# Minibinder design against a Bacteroides PepSY-like protein

The target is a beta-lactamase-inhibitor-like PepSY-like domain-containing protein from unclassified Bacteroides, possibly just one domain of it.

Target sequence: MNNFFHKLVKGNSITPPVKVQDALRENFMPLNIEWFIRDHFYEAVFYVEQREYLARFEPDGNMVDFRINLPLDALPERIKKSALSKGEIMNTVEIHAGEAVSYEIIYRNKKFQRFITIFNQDGSEALGKPL

Starting minibinder: MLSKEEKKKYKKLYKKIIEKNLGELLEKLPGSFQQVYAIKYKEKFELILEELKKNEYDEEFIKFVEKAIEILQEFIDAELPSN

Computed backbone of the complex, before any changes:
């Protein structure tokens, strides 16, 4: 019981290169860090001031982007207005790639069909995609 | 080899873990965070599946876990919009 459940709770730990670990801590004050490998990136899920973050790093420690899982009421008003015009908002994420900021929104229409889209910072939309 | 009583106890625990993790993902559907959590949950379910096969749990439960892993793989493989 203890050995298997210990593995189950602990999982398959990922230890990224020191450069990547240092880059995370240089950019954030992270809590409860979990590391993943996907598509040749090291990805960290962590918390800063009770908000969930996802940051992606190249093996050399270069940060590609990061994302913040936001409550609806934390969206900028321009984005919130655009998102609410689409339907019921299911999830909201702020995306930072360099100086560019955008918003990933999951919404559903009155027929309960779900979509995912990106709003640019100015509130304009990339094309919505069915889920 | 686990006793019959131990198998029954752990089956309930594994089922609870699987249903909780799947419920969380299915409620929000694929997005950036959901894909990362699907990877985490898939690794966990694969550990459970290996343990179930090692201890010869019933086929119906093994197939249930295998289907849960397939659902997680669909989340991981979903194509998302990019910046």
């Amino acid at each position: 019981m203890n050995n298997f459940f210990h593995k189950l709770v602990k999982g398959n730990s990922i230890t990224p290169p020191v450069k990547v670990q240092d880059a995370l801590r240089e950019n954030f004050m992270p809590l409860n860090i979990e590391w993943f490998i996907r598509d040749h990136f090291y990805e960290a899920v962590f918390y800063v001031e009770q908000r969930e973050y996802l940051a992606r790093f190249e093996p050399d420690g270069n940060m590609v982007d990061f994302r913040i899982n936001l409550p609806l009421d934390a969206l900028p008003e321009r984005i919130k207005k655009s998102a609410l015009s689409k339907g019921e908002i299911m999830n909201t994420v702020e995306i930072h790639a360099g100086e560019a900021v955008s918003y990933e929104i999951i919404y559903r229409n009155k027929k309960f069909q779900r979509f995912i889209t990106i709003f640019n910072q100015d509130g304009s939309e990339a094309l919505g995609k069915p889920l | 080899m686990l006793s019959k009583e131990e198998k029954k106890k752990y089956k309930k625990l594994y089922k609870k873990i699987i249903e909780k993790n799947l419920g969380e993902l299915l409620e929000k559907l694929p997005g950036s965070f959901q894909q990362v959590y699907a990877i985490k949950y898939k690794e966990k379910f694969e550990l459970i599946l290996e343990e179930l096969k090692k201890n010869e749990y019933d086929e119906e439960f093994i197939k249930f876990v295998e289907k849960a892993i397939e659902i997680l793989q669909e989340f991981i493989d979903a194509e998302l919009p990019s910046n």

Every structure here is computed, and each effect on binding reflects how a structure prediction model scores the interface, not a measurement.

## The C-terminal loop

The first design swaps P81F and is predicted to bind about as well as the starting binder, which remains the reference. Binder P81 rests against target I116 and I118, and the phenylalanine keeps both while reaching T117, L127 and K129. Meanwhile, binder E79 loses its salt bridge to target K129, and binder Q35 its hydrogen bond to target R38. These losses may cancel the benefit of the added nonpolar contact.

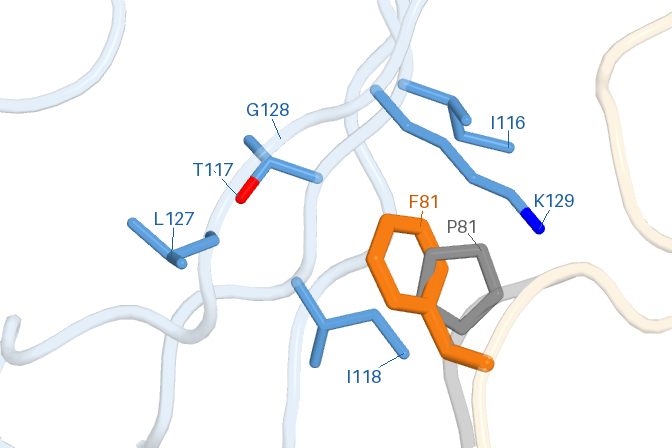
P81F near target I116, T117, I118, L127 and K129, with the old side chain in gray, the new one in orange and target residues in blue. Here and below, any dashes link polar atoms that lie close in one sampled model; the text goes by what most predictions agree on, which may be fewer bonds.

## The start of helix 2 and the loop before it

Combining L13I with S32N gives a design that is inferior by the score. In helix 1, binder L13 lies against target F5, whereas isoleucine finds no lasting contact. In helix 2, binder S32 hydrogen bonds to target R67 and E104, and its backbone also bonds to E104. Asparagine holds on to R67 alone. Binder E43 picks up target N12, but either swap could account for the net decline.

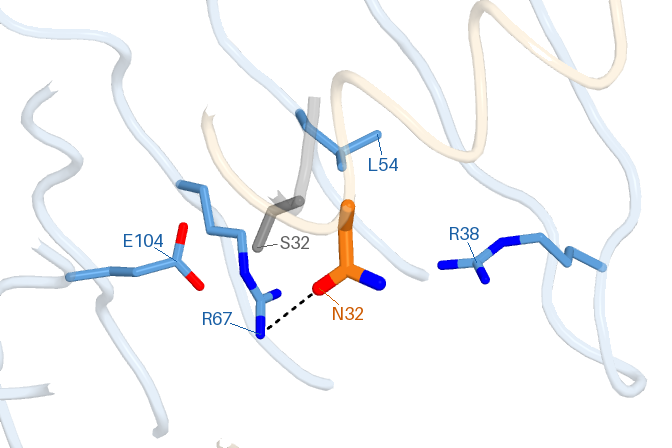
S32N among target R38, L54, R67 and E104.

S32D by itself is predicted to bind worse than the reference. The aspartate forms salt bridges with target R38 and R67, but it gives up the hydrogen bonds to E104 and puts a negative charge beside that acidic residue. Binder P30 gains target N91, while the E79 salt bridge and P81's contact with target I118 disappear. A neutral hydroxyl probably suits this site because it can partner both an arginine and a glutamate.

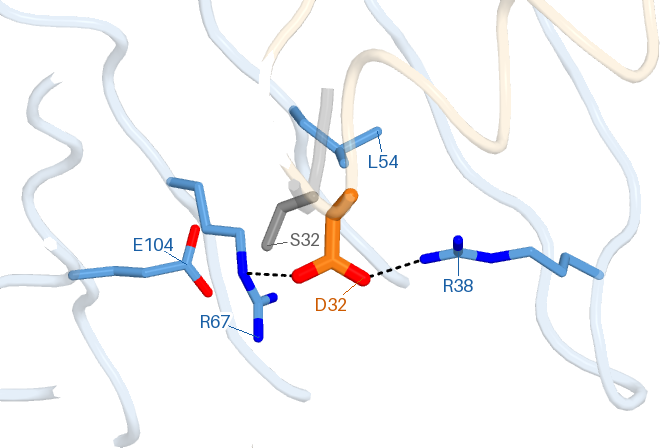
S32D with target R38, L54, R67 and E104.

With F33A and E79L, the score is far inferior. In the reference, binder F33 nestles among target E52, Y53, L54, R67, I68, N69 and V93, and binder E79 pairs with target K129. Alanine removes the ring and leucine removes the charge, and the model can no longer place the binder reliably. An emptied pocket is a plausible cause, though the two swaps are not separated.

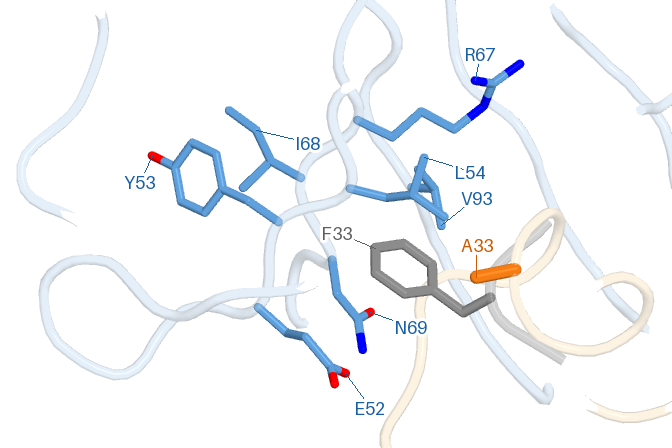
F33A and target E52, Y53, L54, R67, I68, N69 and V93.

The design carrying F33I and L47F is predicted to bind worse. Isoleucine still meets target E52, L54, N69 and V93 but misses Y53, R67 and I68, suggesting that a short, branched side chain fills the pocket incompletely. Further along helix 2, F47 keeps the leucine's contacts with target K7 and L8 and adds F4. Binder L80 also gains target I116, while Q35 loses its hydrogen bond. The cost cannot be assigned to one swap.

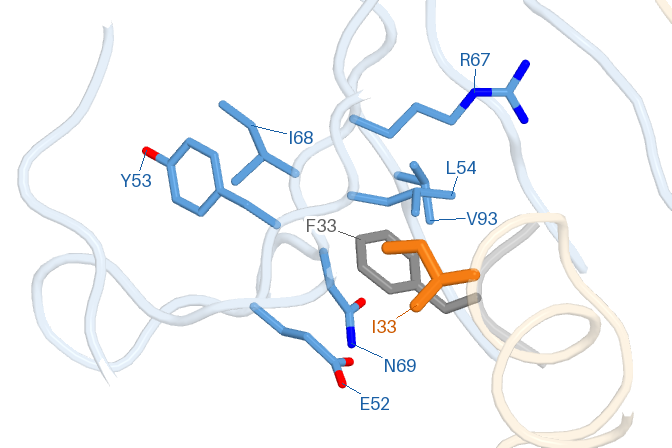
F33I beside target E52, Y53, L54, R67, I68, N69 and V93.

K28M together with F33Q is far inferior by the score. Binder K28, at the end of helix 1, only grazes target I106, so it has little direct contact to lose. Glutamine at 33 puts a flexible polar amide in place of a well-enclosed ring, making it the likelier culprit. No dependable complex emerges to confirm this.

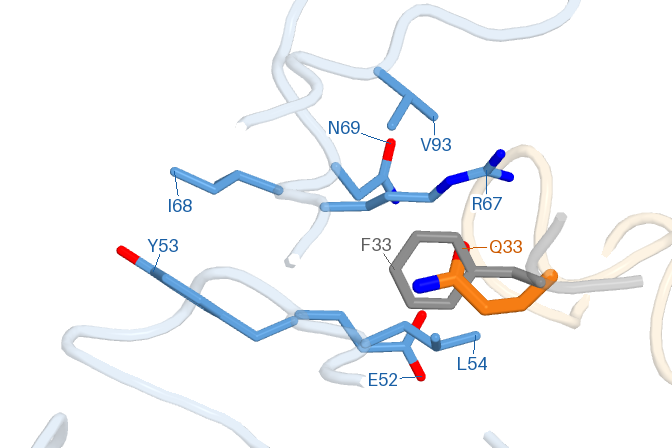
F33Q with target E52, Y53, L54, R67, I68, N69 and V93.

Predicted binding is worse for the single swap S32V. Valine touches target L54 and R67, but its side chain cannot hydrogen bond, and the backbone bond to E104 is gone too. Asparagine, aspartate and valine all lose the link to target E104, which suggests that this link is much of what serine contributes.

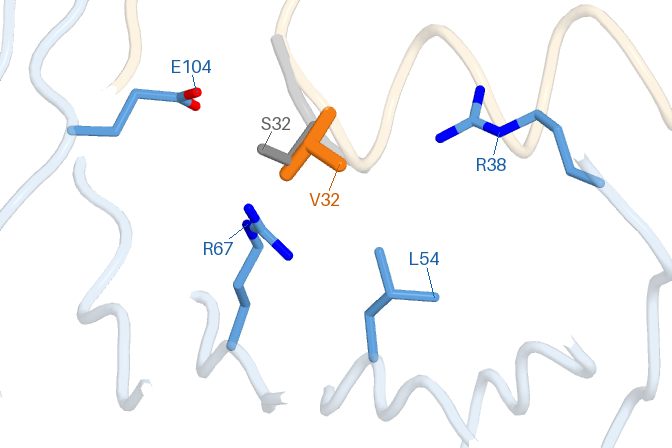
S32V among target R38, L54, R67 and E104.

G31L is predicted to bind far worse. Binder G31 sits in the loop just before helix 2, in faint contact with target E104, I106 and I116. With leucine there, the binder's placement becomes uncertain. Glycine may allow a close approach that leaves no room for a side chain, or a backbone turn that leucine adopts poorly.

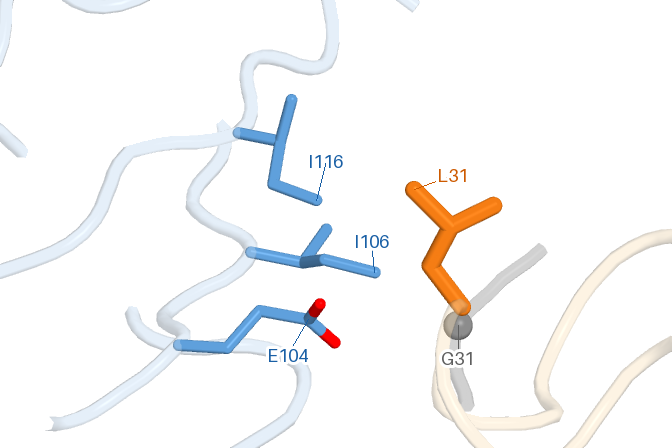
G31L near target E104, I106 and I116.

Swapping F33H alone leaves the design far inferior by the score. Histidine keeps a flat ring, but a smaller and more polar one, and it yields no credible docked structure. Aromatic character is evidently not enough in a pocket that includes target L54 and V93.

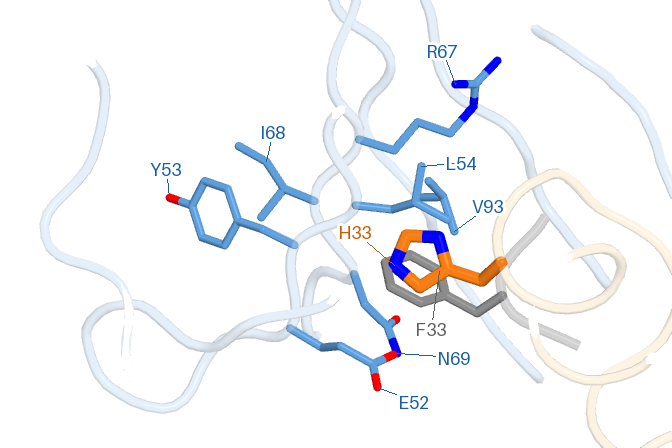
F33H and target E52, Y53, L54, R67, I68, N69 and V93.

The F33Y design is predicted to bind far worse than the reference. Tyrosine adds only a hydroxyl to the binder's ring, yet the model loses confidence in the complex. That hydroxyl may crowd the pocket or be buried without a partner. Together with histidine, it points to a site that is selective about both shape and polarity.

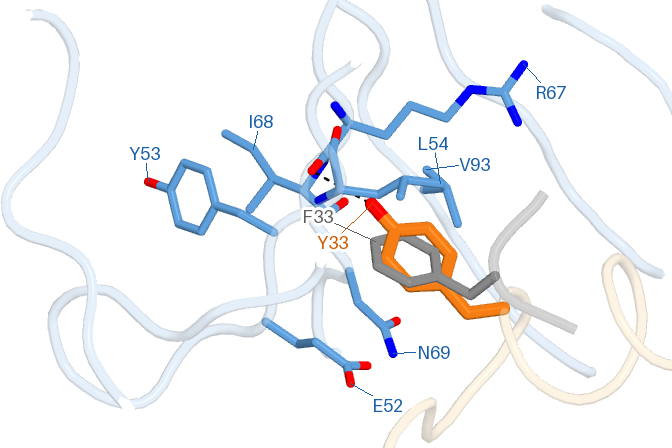
F33Y beside target E52, Y53, L54, R67, I68, N69 and V93.

## Helix 1 and the target's N-terminal helix

Y14R paired with Q35M scores as far inferior. Binder Y14 lies against target F4 and F5, while Q35, in helix 2, contacts target R38 and hydrogen bonds to it. Arginine brings a charge to an aromatic patch, and methionine is a poor hydrogen bond partner. Either could be harmful, and the modelled complex is too uncertain to tell them apart.

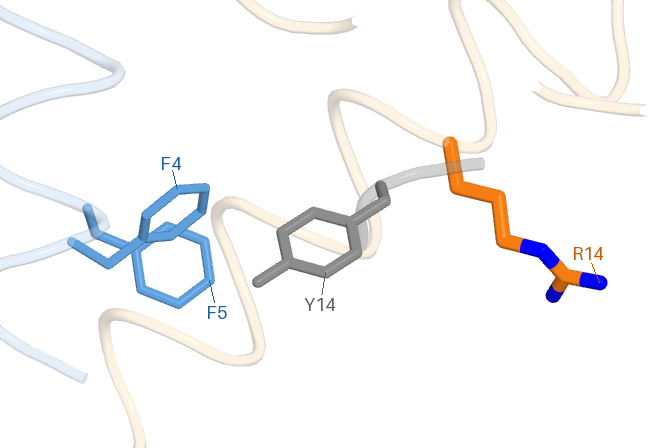
Y14R near target F4 and F5, with the variant laid onto the earlier design's pose.

The design with Y14F and E27N is predicted to bind better and becomes the reference, so both swaps carry forward. Binder F14 stays against target F4 but no longer meets F5. At the end of helix 1, E27 only brushes target R114, whereas N27 makes a backbone hydrogen bond to it. Binder L29 also gains target F115 and I116, and binder N83 hydrogen bonds to target N120. A less polar ring at 14 or a better-seated loop after 27 might explain the gain, but neither swap is tested alone.

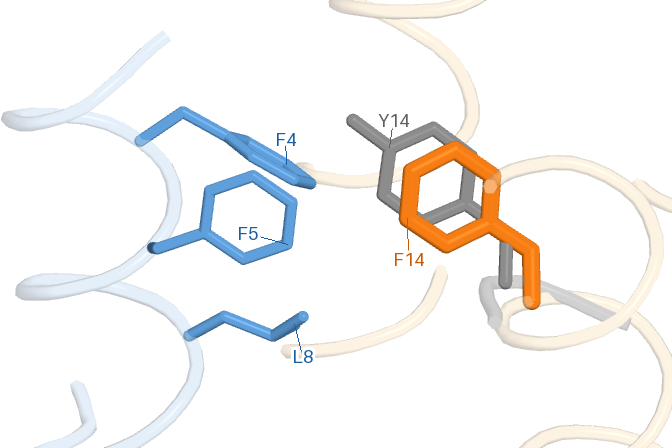
Y14F with target F4, F5 and L8.

Adding Y10F and I39W to the new reference makes it inferior by the score. Binder F10 touches target M1 and F5 just as the tyrosine does. In helix 2, I39 contacts target F36 and R38, but the bulkier tryptophan keeps only R38. The loop's contacts change as well: binder P30 gains target N91 and V93, N27 loses its bond to R114, and L29 leaves R114 and F115. The tryptophan may be disturbing the fit, although its effect is not isolated.

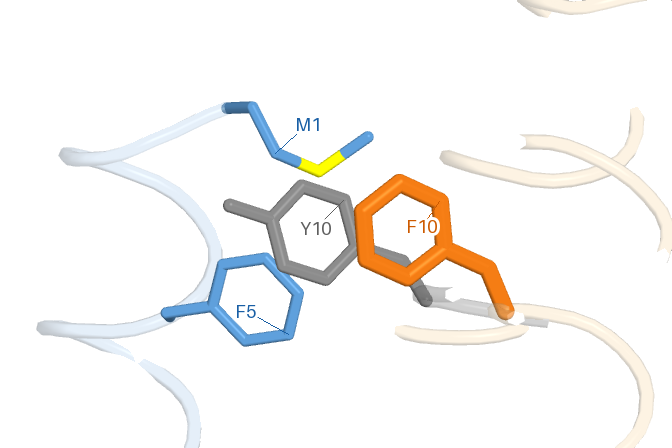
Y10F beside target M1 and F5.

## Helix 2 and the flanking loops

S32K is predicted to bind far worse. Lysine could in principle pair with target E104, but it replaces the binder's compact hydroxyl with a long, positive side chain near target R38 and R67. The model finds no convincing arrangement, plausibly because of crowding and repulsion. Neither charge, then, does as well as serine here.

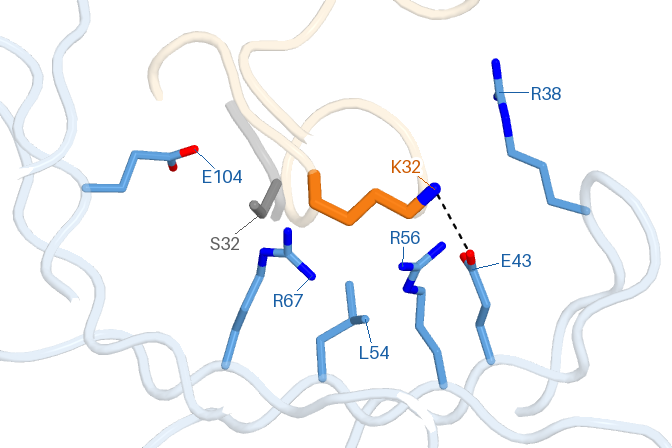
S32K among target R38, E43, L54, R56, R67 and E104.

By the score, F33L with E51I is far inferior to the reference. Leucine keeps binder position 33 nonpolar but lacks the ring's broad, flat face. Isoleucine replaces binder E51, which lies against target M1 and F4. With no trustworthy complex, the share of each swap is unknown, though the result fits the earlier pattern at 33.

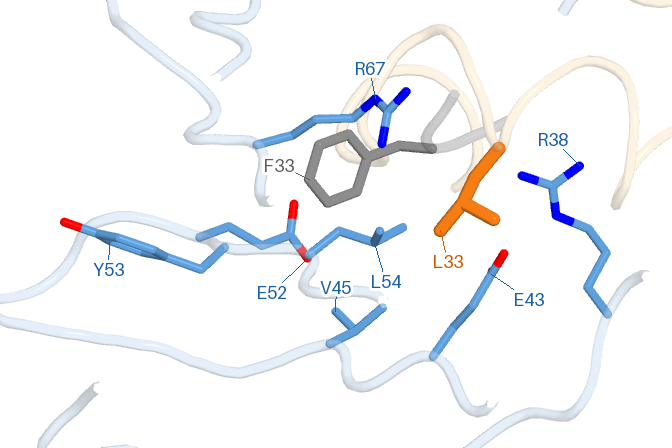
F33L with target R38, E43, V45, E52, Y53, L54 and R67.

For E43Q and E79W together, predicted binding is far worse. In this reference, binder E43 only skims target N12, and E79 only skims K129. In the variant the binder shifts on the target, leaving Q43 loosely near F36 and I37 and W79 against P130 and L131. Binder L2 and F14 gain target F5, while F14 loses F4, I39 loses F36 and L47 loses K7. The tryptophan's new contacts thus come with a rearranged interface, and which swap drives it is unclear.

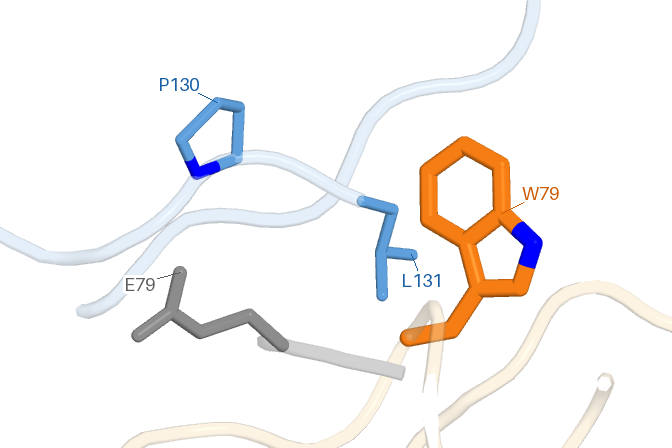
E79W near target P130 and L131, with the old binder laid onto the new pose.

F33Q combined with K44E is predicted to bind far worse. Glutamine again removes the binder's ring from the pocket by target L54 and V93. Glutamate shortens binder K44, which rests against target L8, and reverses its charge. The binder cannot be placed with any assurance. Both F33Q designs end this way, which casts suspicion on the shared swap and says little about K44E.

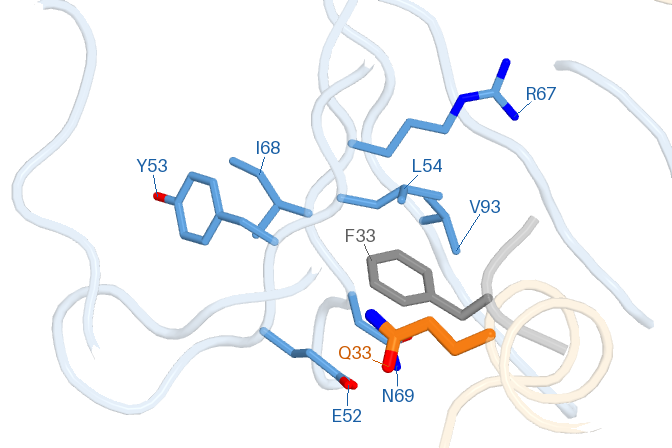
F33Q near target E52, Y53, L54, R67, I68, N69 and V93, with the variant laid onto the earlier design's pose.

The L29G design is superior by the score and takes over as the reference. Binder L29, in the loop between the helices, contacts target R114, F115, I116 and L131, while glycine only lightly meets I106 and R114. Binder K28 gains target N91, and I39 loses target F36. The contacts alone do not explain the improvement. Glycine may let the loop relax, helping its neighbours settle against the target.

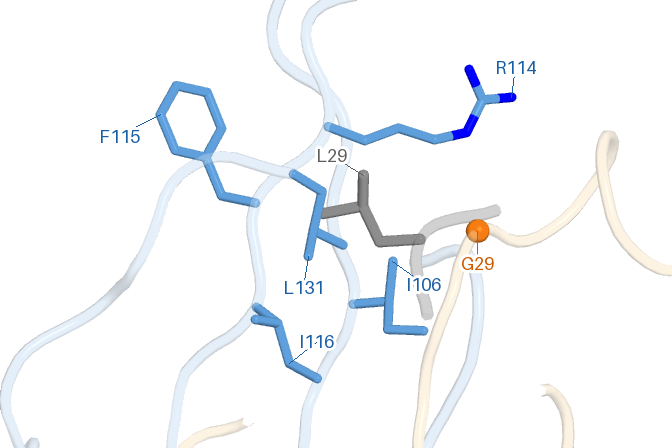
L29G with target I106, R114, F115, I116 and L131.

## The complex as a whole

The best design overall carries Y14F, E27N and L29G. It is predicted to bind far better than the starting binder, and its interface is modelled with confidence.

Final sequence: MLSKEEKKKYKKLFKKIIEKNLGELLNKGPGSFQQVYAIKYKEKFELILEELKKNEYDEEFIKFVEKAIEILQEFIDAELPSN

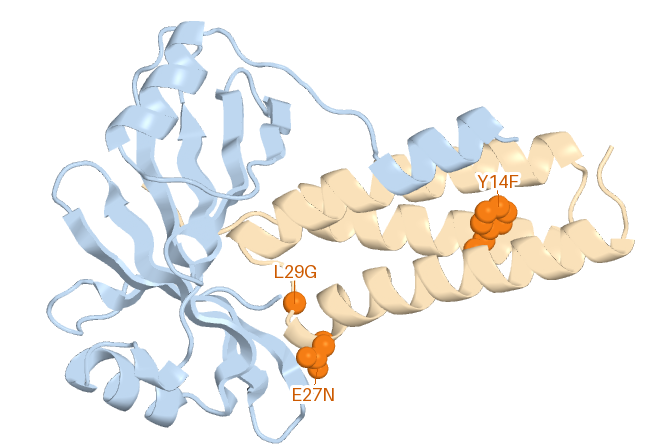
The whole final complex, with the target in pale blue, the binder in pale orange and side chains that differ from the start as orange spheres.

## What the target asks of a binder

The predictions favor keeping G31, S32 and F33 together at the start of the binder's helix 2. Position 33 calls for phenylalanine, set among target E52 to L54, R67 to N69 and V93. Histidine and tyrosine are each very costly alone, and every design with an aliphatic residue or glutamine there also scores lower. Position 32 calls for a small, neutral hydroxyl that links target R67 and E104, so charges and valine are best avoided. At 31, glycine is strongly preferred to leucine.

In the preceding stretch, the predictions favor glycine over leucine at binder position 29, and N27 in combination with F14. In the final model, the backbone of N27 bonds to target R114, K28 hydrogen bonds to target N91, and P30 rests on target L131.

The target's N-terminal patch of M1, F4, F5, K7 and L8 is covered by binder L2, Y10, L13, F14, K44, L47, I48 and E51, mostly through rings and aliphatic chains. Binder V36 adds nonpolar contact with target F36 and L54, I39 meets target R38, and P81 meets target I116 to I118. Polar links join binder Q35 to target R38, Y37 to E52, K40 to E34 and E79 to K129. Most of these positions are untested or changed only in pairs, so their preferences are less certain.

Extra bulk earns nothing in these predictions: phenylalanine at 81 is neutral, and the designs with tryptophan at 39 or 79 score lower. What they favor is a close fit around binder positions 31 to 33, with a compact, flexible loop leading into it.